Edits to an antibody Fv modelled against a RimM domain protein

The starting design is an antibody Fv that sits against strands, loops and a short helical stretch of a RimM N-terminal domain-containing protein from Williamsoniiplasma. All structures here are computer models, and every effect on binding is predicted from them rather than measured.

Target sequence: MQEKLMRIGEIVNTVGIKGTVKVLLDSNLDINDLSNFKLCFYQTNSKVFIPLQIKTLEVKNNTLLISFIDFENINDVQKFRNQILYAPIEIEAFSLIPHWTEYKIETELGEGIVIDWMNNSVQYLIKIRVQNHDFWVPMVDEYLVVKNDETKTIQLKNIRGLM

Starting design: VH: EVQLLESGGGLEQPGGSLRLSCVVSGFTFSSFDMNWVRQAPGKGLEWVAIISYDGSKKYHADSVKGRFTISRDDSKNTLFLQMNNLRAEDTAVYYCTTLRSRPRRRDSDFWGQGTLVTVSS VL: DIVMTQSPLSLPVSPGEPASISCRSTQSDPREPRFLLDWYLQKPGQSPQLLIYLAVIQFSGVPDRFSGSGSGTYFTLKISRVEAEDFGVYYCVQRQEYPRTFGQGTKLEIK

Backbone model:
């Protein structure tokens, strides 16, 4: 029942002289809500996680510009270059994007495949092909029975009206 | 609206038994780990026990291990604490709470009002 | 077991003044950084209410005058300007391991 961290990206450079670093986010992340993203970690060579309190945060495409409390000049942050940054899962700032096309689809209409996917800022939708019909299915309880990440299977229900 | 309503407290003799209940509404009870925390009169908070959301794991504080048993009935949205072989030091207000256990959402920290257990000769 | 030690145990303060409360933990493995620390307030006759989680994150609806800091084994809760509703007993609690353990409490009281 221990708190878990997730890898979010790598500090790739310093920016300016005031202790801001540039973080390249991992490509398999969604950004949810950064309002509580005030704490992150890096791991030392001895595998110890060291906390950093975030002072300022700016999002640019797939990068973050971050400064830290108590690290106020470039000399303070040079050592962070190439460090992997981690966030507590509990803050709900990031989530992993599923590899949707790896999943097998099971429905009342038979087996299918995922041919496309999207996130409309509220929920994920997958586009499935079942018996030569292509249609979008929202990943919500009305249609989703189970997503099993170990077997890479998604079981759906009530999809007939979506065709 | 979230509610956690404890009941089953009262006066009992040393060596006696009580069963505390906590009826939950306003959140999906079966998704949450649940805890009992107690507070002796005029004293601080002490964690007593936790049960996982699926009931598969239970942990008890050493001070109550072997005497108290946490359990849950998800069909009734109810958390329980069976208290056997009561001692005077078990006298406390007992709180039903999520105590930042799973899930640890930004807006989920739920506590009941507490129920008083008094163990006295 | 992780022992949480709060200081001070009693803190008399006038409304409008700042307050600072500390919490120190024991650690048997210094390589495991501590950040799973939460702060609670218990007002007289009430259940505990969460103020700060993960040492530094304000819980939903908590006023900005409350802030948390610290890491490792030393943590601080600060109130920038004490209000009348802030009086009560403050507890830290660690979530690093079982058993969960609370500090002894700090009573914030009117001077």
């Amino acid at each position: 029942m221990q708190e878990k961290l997730m890898r979010i990206g790598e500090i790739v450079n310093t920016v300016g002289i005031k202790g801001t670093v540039k973080v390249l986010l991992d490509s398999n992340l969604d950004i949810n809500d950064l309002s509580n993203f005030k704490l992150c970690f890096y791991q030392t060579n001895s595998k110890v996680f060291i906390p950093l309190q975030i002072k300022t945060l700016e999002v640019k495409n797939n990068t973050l510009l971050i400064s830290f409390i108590d690290f106020e000049n470039i000399n303070d942050v040079q050592k962070f270059r190439n460090q992997i940054l981690y966030a507590p899962i509990e803050i709900e700032a990031f989530s992993l994007i599923p590899h949707w096309t790896e999943y097998k689809i099971e429905t009342e209409l038979g087996e299918g495949i995922v041919i496309d996917w999207m996130n409309n800022s509220v929920q994920y939708l997958i586009k499935i092909r079942v018996q030569n019909h292509d249609f979008w299915v929202p990943m919500v309880d009305e249609y989703l029975v189970v997503k099993n990440d170990e077997t890479k299977t998604i079981q759906l229900k009530n999809i007939r009206g979506l065709m | 609206e979230v509610q956690l309503l404890e009941s089953g407290g009262g006066l009992e003799q040393p060596g006696g038994s009580l069963r505390l209940s906590c009826v939950v509404s306003g959140f999906t009870f079966s998704s949450f780990d649940m805890n009992w925390v107690r507070q002796a009169p005029g004293k601080g908070l002490e964690w007593v026990a936790i049960i996982s959301y699926d009931g598969s794991k239970k942990y008890h504080a050493d001070s109550v291990k072997g005497r108290f048993t946490i359990s849950r009935d998800d069909s009734k949205n109810t958390l329980f604490l069976q208290m056997n072989n009561l001692r005077a030091e078990d006298t406390a207000v007992y709180y039903c709470t999520t105590l930042r256990s799973r899930p640890r959402r930004r807006d989920s920290d739920f506590w009941g009002q507490g129920t008083l257990v008094t163990v006295s000769s | 077991d992780i022992v949480m030690t709060q200081s001070p145990l009693s803190l008399p303060v006038s409304p409008g003044e700042p307050a600072s409360i500390s919490c120190r933990s024991t650690q048997s493995d210094p390589r495991e950084p501590r950040f799973l620390l939460d702060w609670y307030l218990q007002k007289p006759g009430q259940s505990p209410q969460l103020l700060i989680y993960l040492a530094v994150i304000q819980f939903s609806g908590v006023p900005d005058r409350f802030s948390g800091s610290g890491s490792g084994t030393y943590f601080t809760l600060k109130i920038s300007r004490v209000e009348a509703e802030d009086f009560g007993v403050y507890y830290c609690v660690q979530r690093q391991e079982y058993p969960r353990t609370f500090g002894q409490g700090t009573k914030l009281e009117i001077k």

Numbering is sequential along each chain and follows no antibody scheme. VL supplies most of the interface. In CDR-L1, F35 rests on a hydrophobic patch of target L5, L39, F41 and P88, while CDR-L2 lies against target N36, K38, L39, Q53 and E90. VH R100 and VL R95 form salt bridges with target E90. Each variant is compared with the parent sequence, the best design up to that point.

The first variant combines VL P33H and L54Y, replacing a CDR-L1 proline that touches target F49 and a CDR-L2 leucine that touches target E90. The result is a large predicted loss. No reliable pose emerges, so the new contacts are unknown, but the bulkier rings may fit poorly where compact nonpolar residues sat.

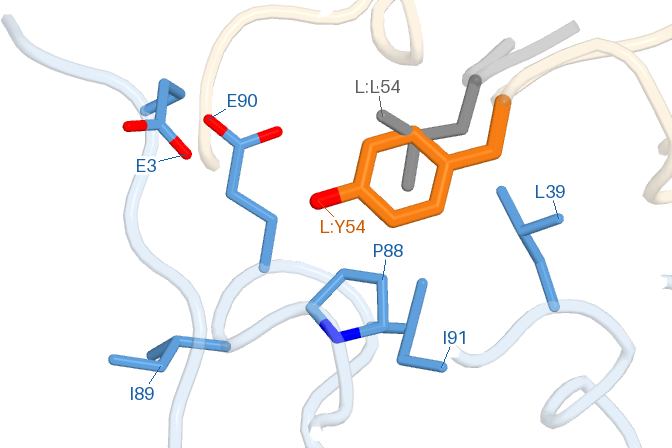
VL L54Y is shown near target P88, E90 and I91, with the old side chain gray, the new one orange and target residues blue. Here and below, any dashes link polar atoms that lie close in one sampled model; the text follows the consensus of the predictions, so the two can differ.

VH R100I removes a CDR-H3 salt bridge to target E90, and VL Y53R replaces a framework tyrosine that grazes target N36 and E90. Together they bring a predicted loss. The pose is uncertain, and the effect of removing one charge cannot be separated from that of adding another.

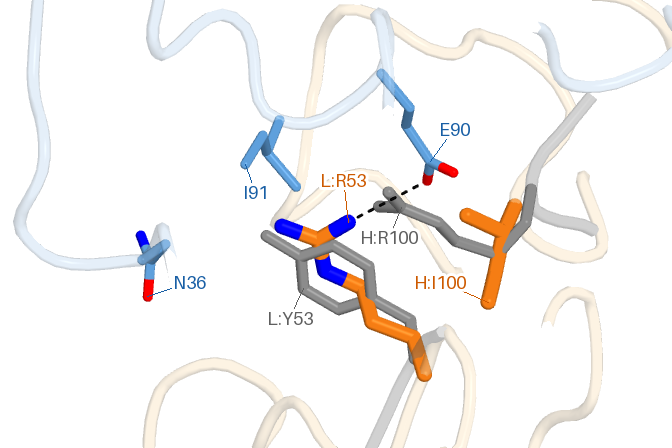
VL Y53R and VH R100I appear with target N36, E90 and I91.

The next variant pairs VH R102Y, at a CDR-H3 position without a stable contact, with VL I57R, whose isoleucine in CDR-L2 lies against target N36 and K38. A large predicted loss follows. There is no dependable pose, though an arginine beside target K38 could plausibly be repelled.

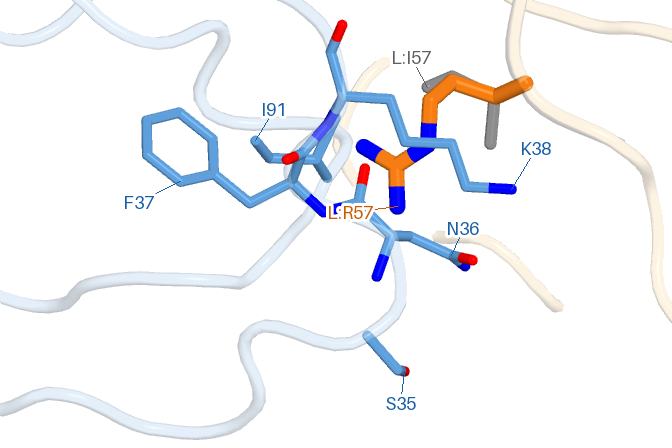
VL I57R is laid onto the parent pose near target N36, K38 and I91.

VL P33V and I57T alter the proline on target F49 and the isoleucine on target N36 and K38. This variant shows a predicted loss and cannot be placed with confidence. Valine may loosen a loop that proline holds in shape, and threonine offers less nonpolar surface than isoleucine.

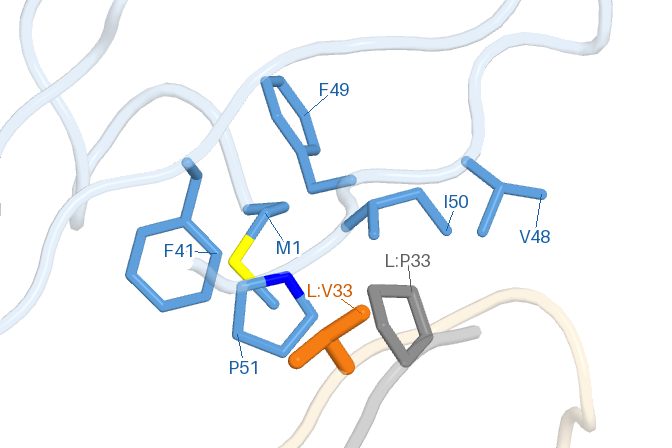
VL P33V is shown with target F41, V48, F49 and P51.

VH Y59A in CDR-H2 and VL Y98W in CDR-L3 change two tyrosines that both touch target M1. The outcome is a predicted loss. With the pose unresolved, one can only suggest that removing one ring and enlarging the other upsets packing at the target's N-terminus.

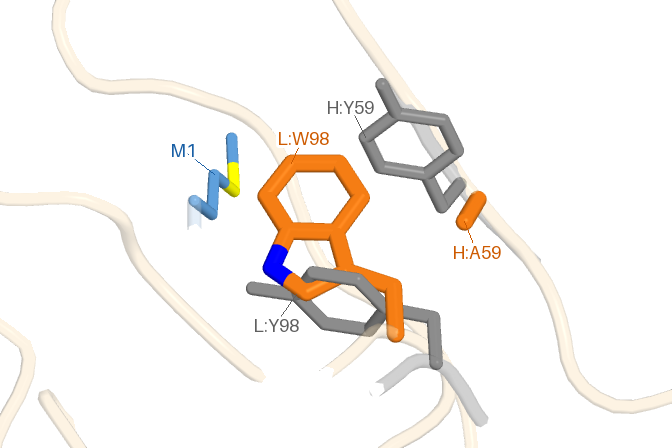
VL Y98W and VH Y59A are laid onto the parent pose beside target M1.

VL F35Y adds a hydroxyl to the ring on target L5, L39, F41 and P88, while VL I57T shortens the side chain on target N36 and K38. The predicted loss is large, and no trustworthy pose is found. Both edits add polarity to nonpolar side chains, which may be costly to bury.

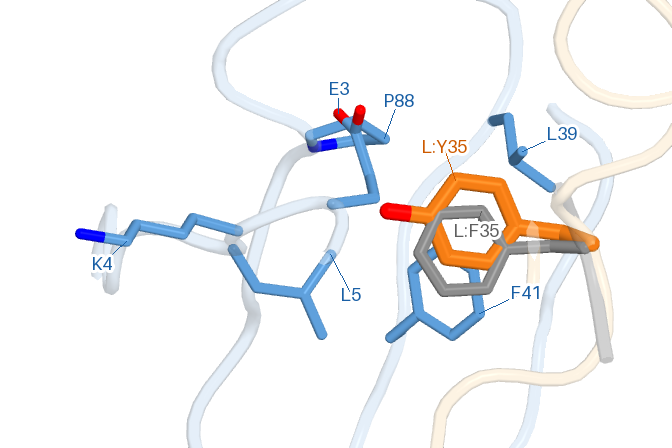
VL F35Y is overlaid on the parent pose among target L5, L39, F41 and P88.

VL F35P replaces the same ring, this time alongside VH R106S, at a CDR-H3 arginine that only brushes target N36. The pair gives a large predicted loss. Its placement is unclear, but proline probably cannot cover the hydrophobic patch and may also distort CDR-L1.

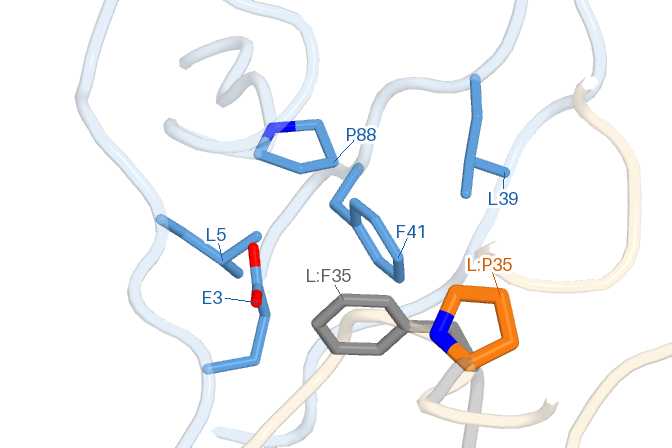
VL F35P is laid onto the parent pose with target L5, L39, F41 and P88.

Within CDR-L2, VL L54H changes the leucine on target E90, and VL V56F enlarges the valine on target L39 and Q53. A large predicted loss results. The model settles on no clear pose; crowding by two rings in a closely fitted loop is one possible cause.

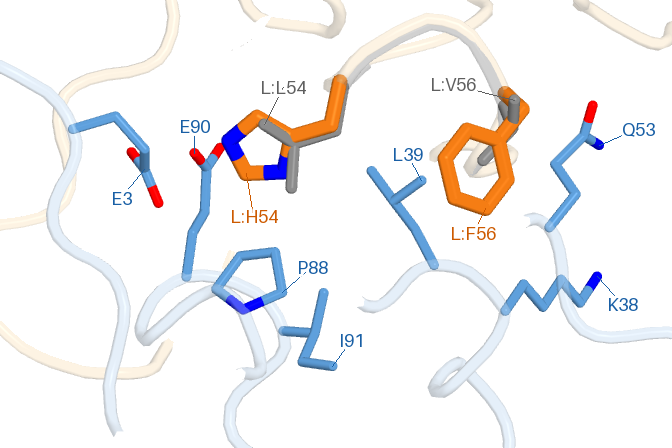
VL L54H and V56F are overlaid on the parent pose near target L39, Q53 and E90.

VH R104Y and R105L replace adjacent CDR-H3 arginines, the first resting on target E90 and the second just reaching target E92. This variant incurs a large predicted loss and lacks a reliable pose. Removing two positive charges probably reduces attraction to this acidic stretch.

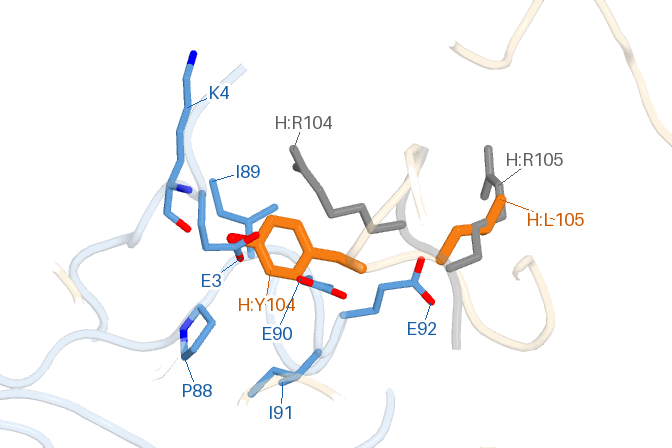
VH R104Y and R105L are laid onto the parent pose near target E90, I91 and E92.

Still on the starting design, VL E32N changes a CDR-L1 glutamate that skims target Q2, and VL A55M lengthens a CDR-L2 alanine with no consistent contact. The result is a large predicted gain. VL M55 now reaches target L39, while VL N32 has no steady partner. VL L54 and I57 both gain contact with target I91, and VL S71 leaves target P51. Methionine plausibly extends the hydrophobic packing, although removing the glutamate's charge may also contribute. Both edits enter the parent sequence.

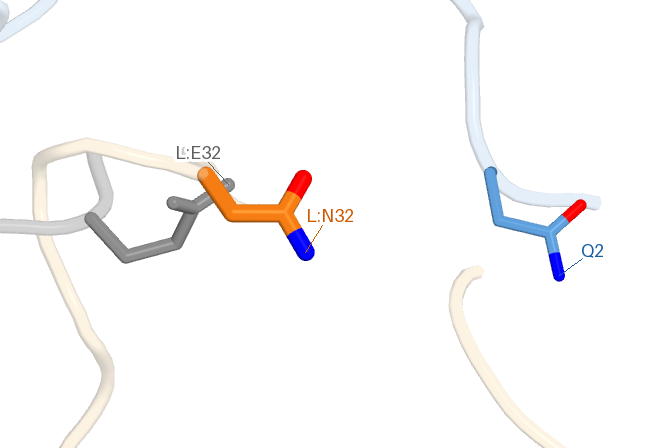
VL E32N is shown beside target Q2.

VL R31P and L36A edit CDR-L1, where the arginine now lies along target K47 and V48 and the leucine meets target K4. They produce a large predicted loss, and the pose shifts. VL P31 scarcely reaches target V48, and VL P30 loses both its contact with that valine and its backbone hydrogen bond to target F49. VL A36 and F35 trade target K4 for E3, which also meets VL L54 and forms a salt bridge with VH R104. These new contacts apparently cannot replace the pairing of CDR-L1 with the target strand.

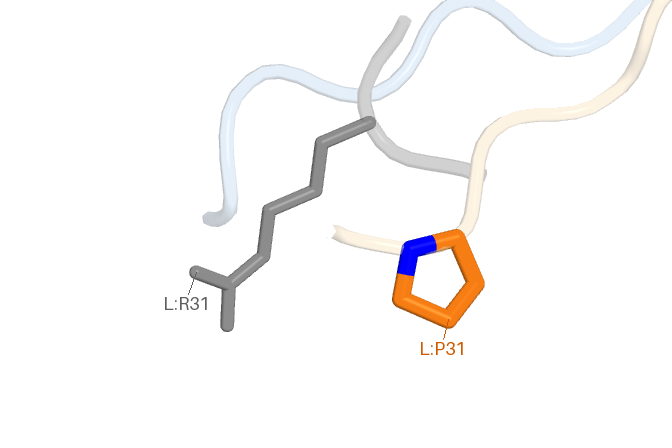
VL R31P is shown with the old binder laid onto the new pose and no target residue close enough to draw.

In CDR-H3, VH R100F replaces the arginine paired with target E90, and VH R106K replaces one that now forms a salt bridge with target D33 and touches N36. The variant yields a predicted gain. VH F100 only grazes target E90, and VH K106 has no stable contact. Elsewhere, VH R102 gains packing and a backbone hydrogen bond at target I91, and VH R105 meets target N32. VH R104 and VL L54 leave target E90, and VL I57 leaves target N36. The edited residues' own contacts do not explain the gain, which may come from a rearranged CDR-H3. Both edits are carried forward.

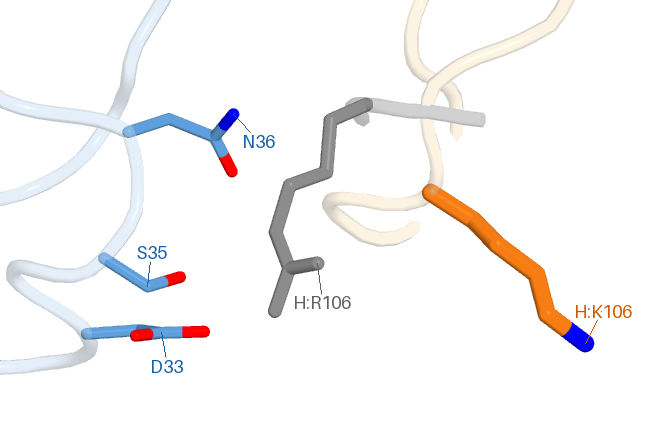
VH R106K appears with target D33, S35 and N36.

VH R102N shortens the arginine that now lies on target E90 and I91 and hydrogen bonds to target N36 and the I91 backbone. It comes with VL R31H, at the contact with target K47 and V48. A predicted loss follows. VL H31 keeps both contacts and adds a hydrogen bond to the target K47 backbone, and VL P33 gains target L5. However, VH N102 holds no steady contact, VH R105 loses target N32 and E92, and VH D107 loses its hydrogen bond to target N36. Asparagine is probably too short to anchor CDR-H3 here.

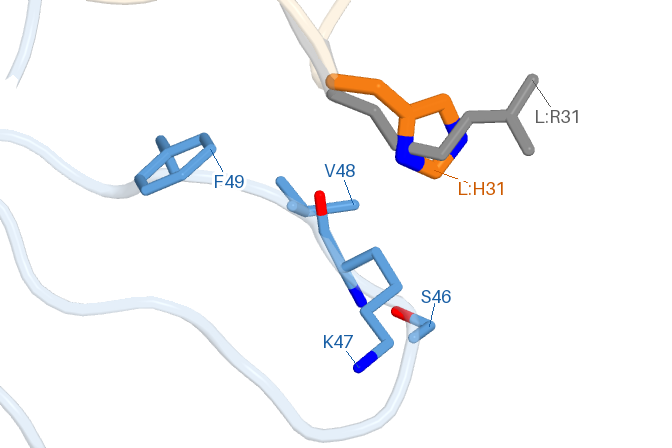
VL R31H is shown with target S46, K47, V48 and F49.

VL F35Y is next paired with VL I57V. In the parent sequence, the phenylalanine covers target K4 and the hydrophobic patch, and the isoleucine spans target K38 and I91. The outcome is a predicted loss. VL Y35 keeps the patch and hydrogen bonds to the target K4 backbone, but both it and VL Q96 stop packing against that lysine. VL V57 touches target N36 and K38 but not I91. The new hydrogen bond seems not to repay the lost packing.

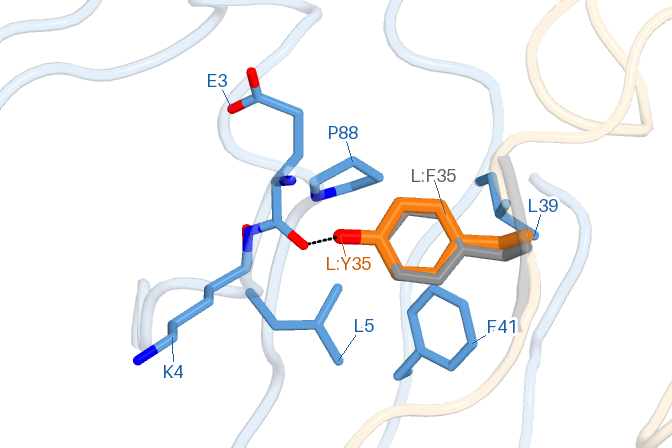
VL F35Y appears among target K4, L5, L39, F41 and P88.

VL R31Q and I57L change the arginine on target K47 and V48 and the isoleucine on target K38 and I91. Here the predicted loss is large. VL Q31 retains only target K47, and VL L57 only target K38. VL Y53 also loses a hydrogen bond to target N36, and VL V56 parts from target K38. Reach and branching may matter at these sites, though neither edit is tested alone.

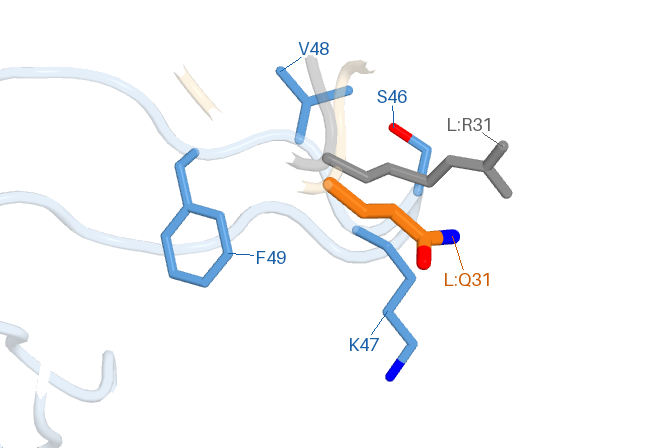
VL R31Q is shown beside target K47, V48 and F49.

The best design carries VL E32N and A55M with VH R100F and R106K. It shows a large predicted gain over the start, and its interface is modelled with confidence.

Final design: VH: EVQLLESGGGLEQPGGSLRLSCVVSGFTFSSFDMNWVRQAPGKGLEWVAIISYDGSKKYHADSVKGRFTISRDDSKNTLFLQMNNLRAEDTAVYYCTTLFSRPRRKDSDFWGQGTLVTVSS VL: DIVMTQSPLSLPVSPGEPASISCRSTQSDPRNPRFLLDWYLQKPGQSPQLLIYLMVIQFSGVPDRFSGSGSGTYFTLKISRVEAEDFGVYYCVQRQEYPRTFGQGTKLEIK

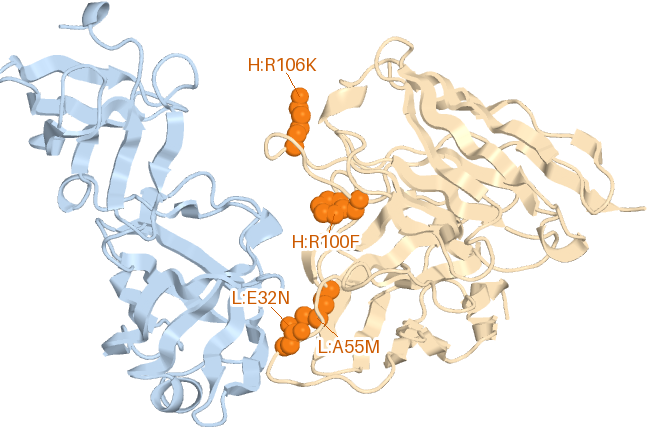
The final complex is shown with the target pale blue, the binder pale orange and side chains that differ from the start as orange spheres.

The predictions favor a binder that covers the target's hydrophobic surface with closely fitted nonpolar side chains. These are phenylalanine at VL 35 on target L5, L39, F41 and P88, methionine at VL 55 on target L39, valine at VL 56 on target K38 and Q53, and leucine at VL 54 and isoleucine at VL 57 on target I91. They also favor keeping VL P30, R31 and P33 along the target K47 to F49 strand, with its backbone hydrogen bond intact, and VL L36 on target K4.

At the acidic stretch, the models prefer well-placed arginines: VL R95 on target E90, VH R105 on target E92, and VH R102 between target N36 and I91. VH D107 and VL Y53 add hydrogen bonds to target N36. Not every salt bridge is needed, since those at VH 100 and 106 are given up together in a predicted gain. Because all edits come in pairs, single-position advice is tentative, but the predictions disfavor a hydroxyl or proline at VL 35, rings at VL 54 and 56, shorter side chains at VL 31 or VH 102, and even conservative replacements of VL I57.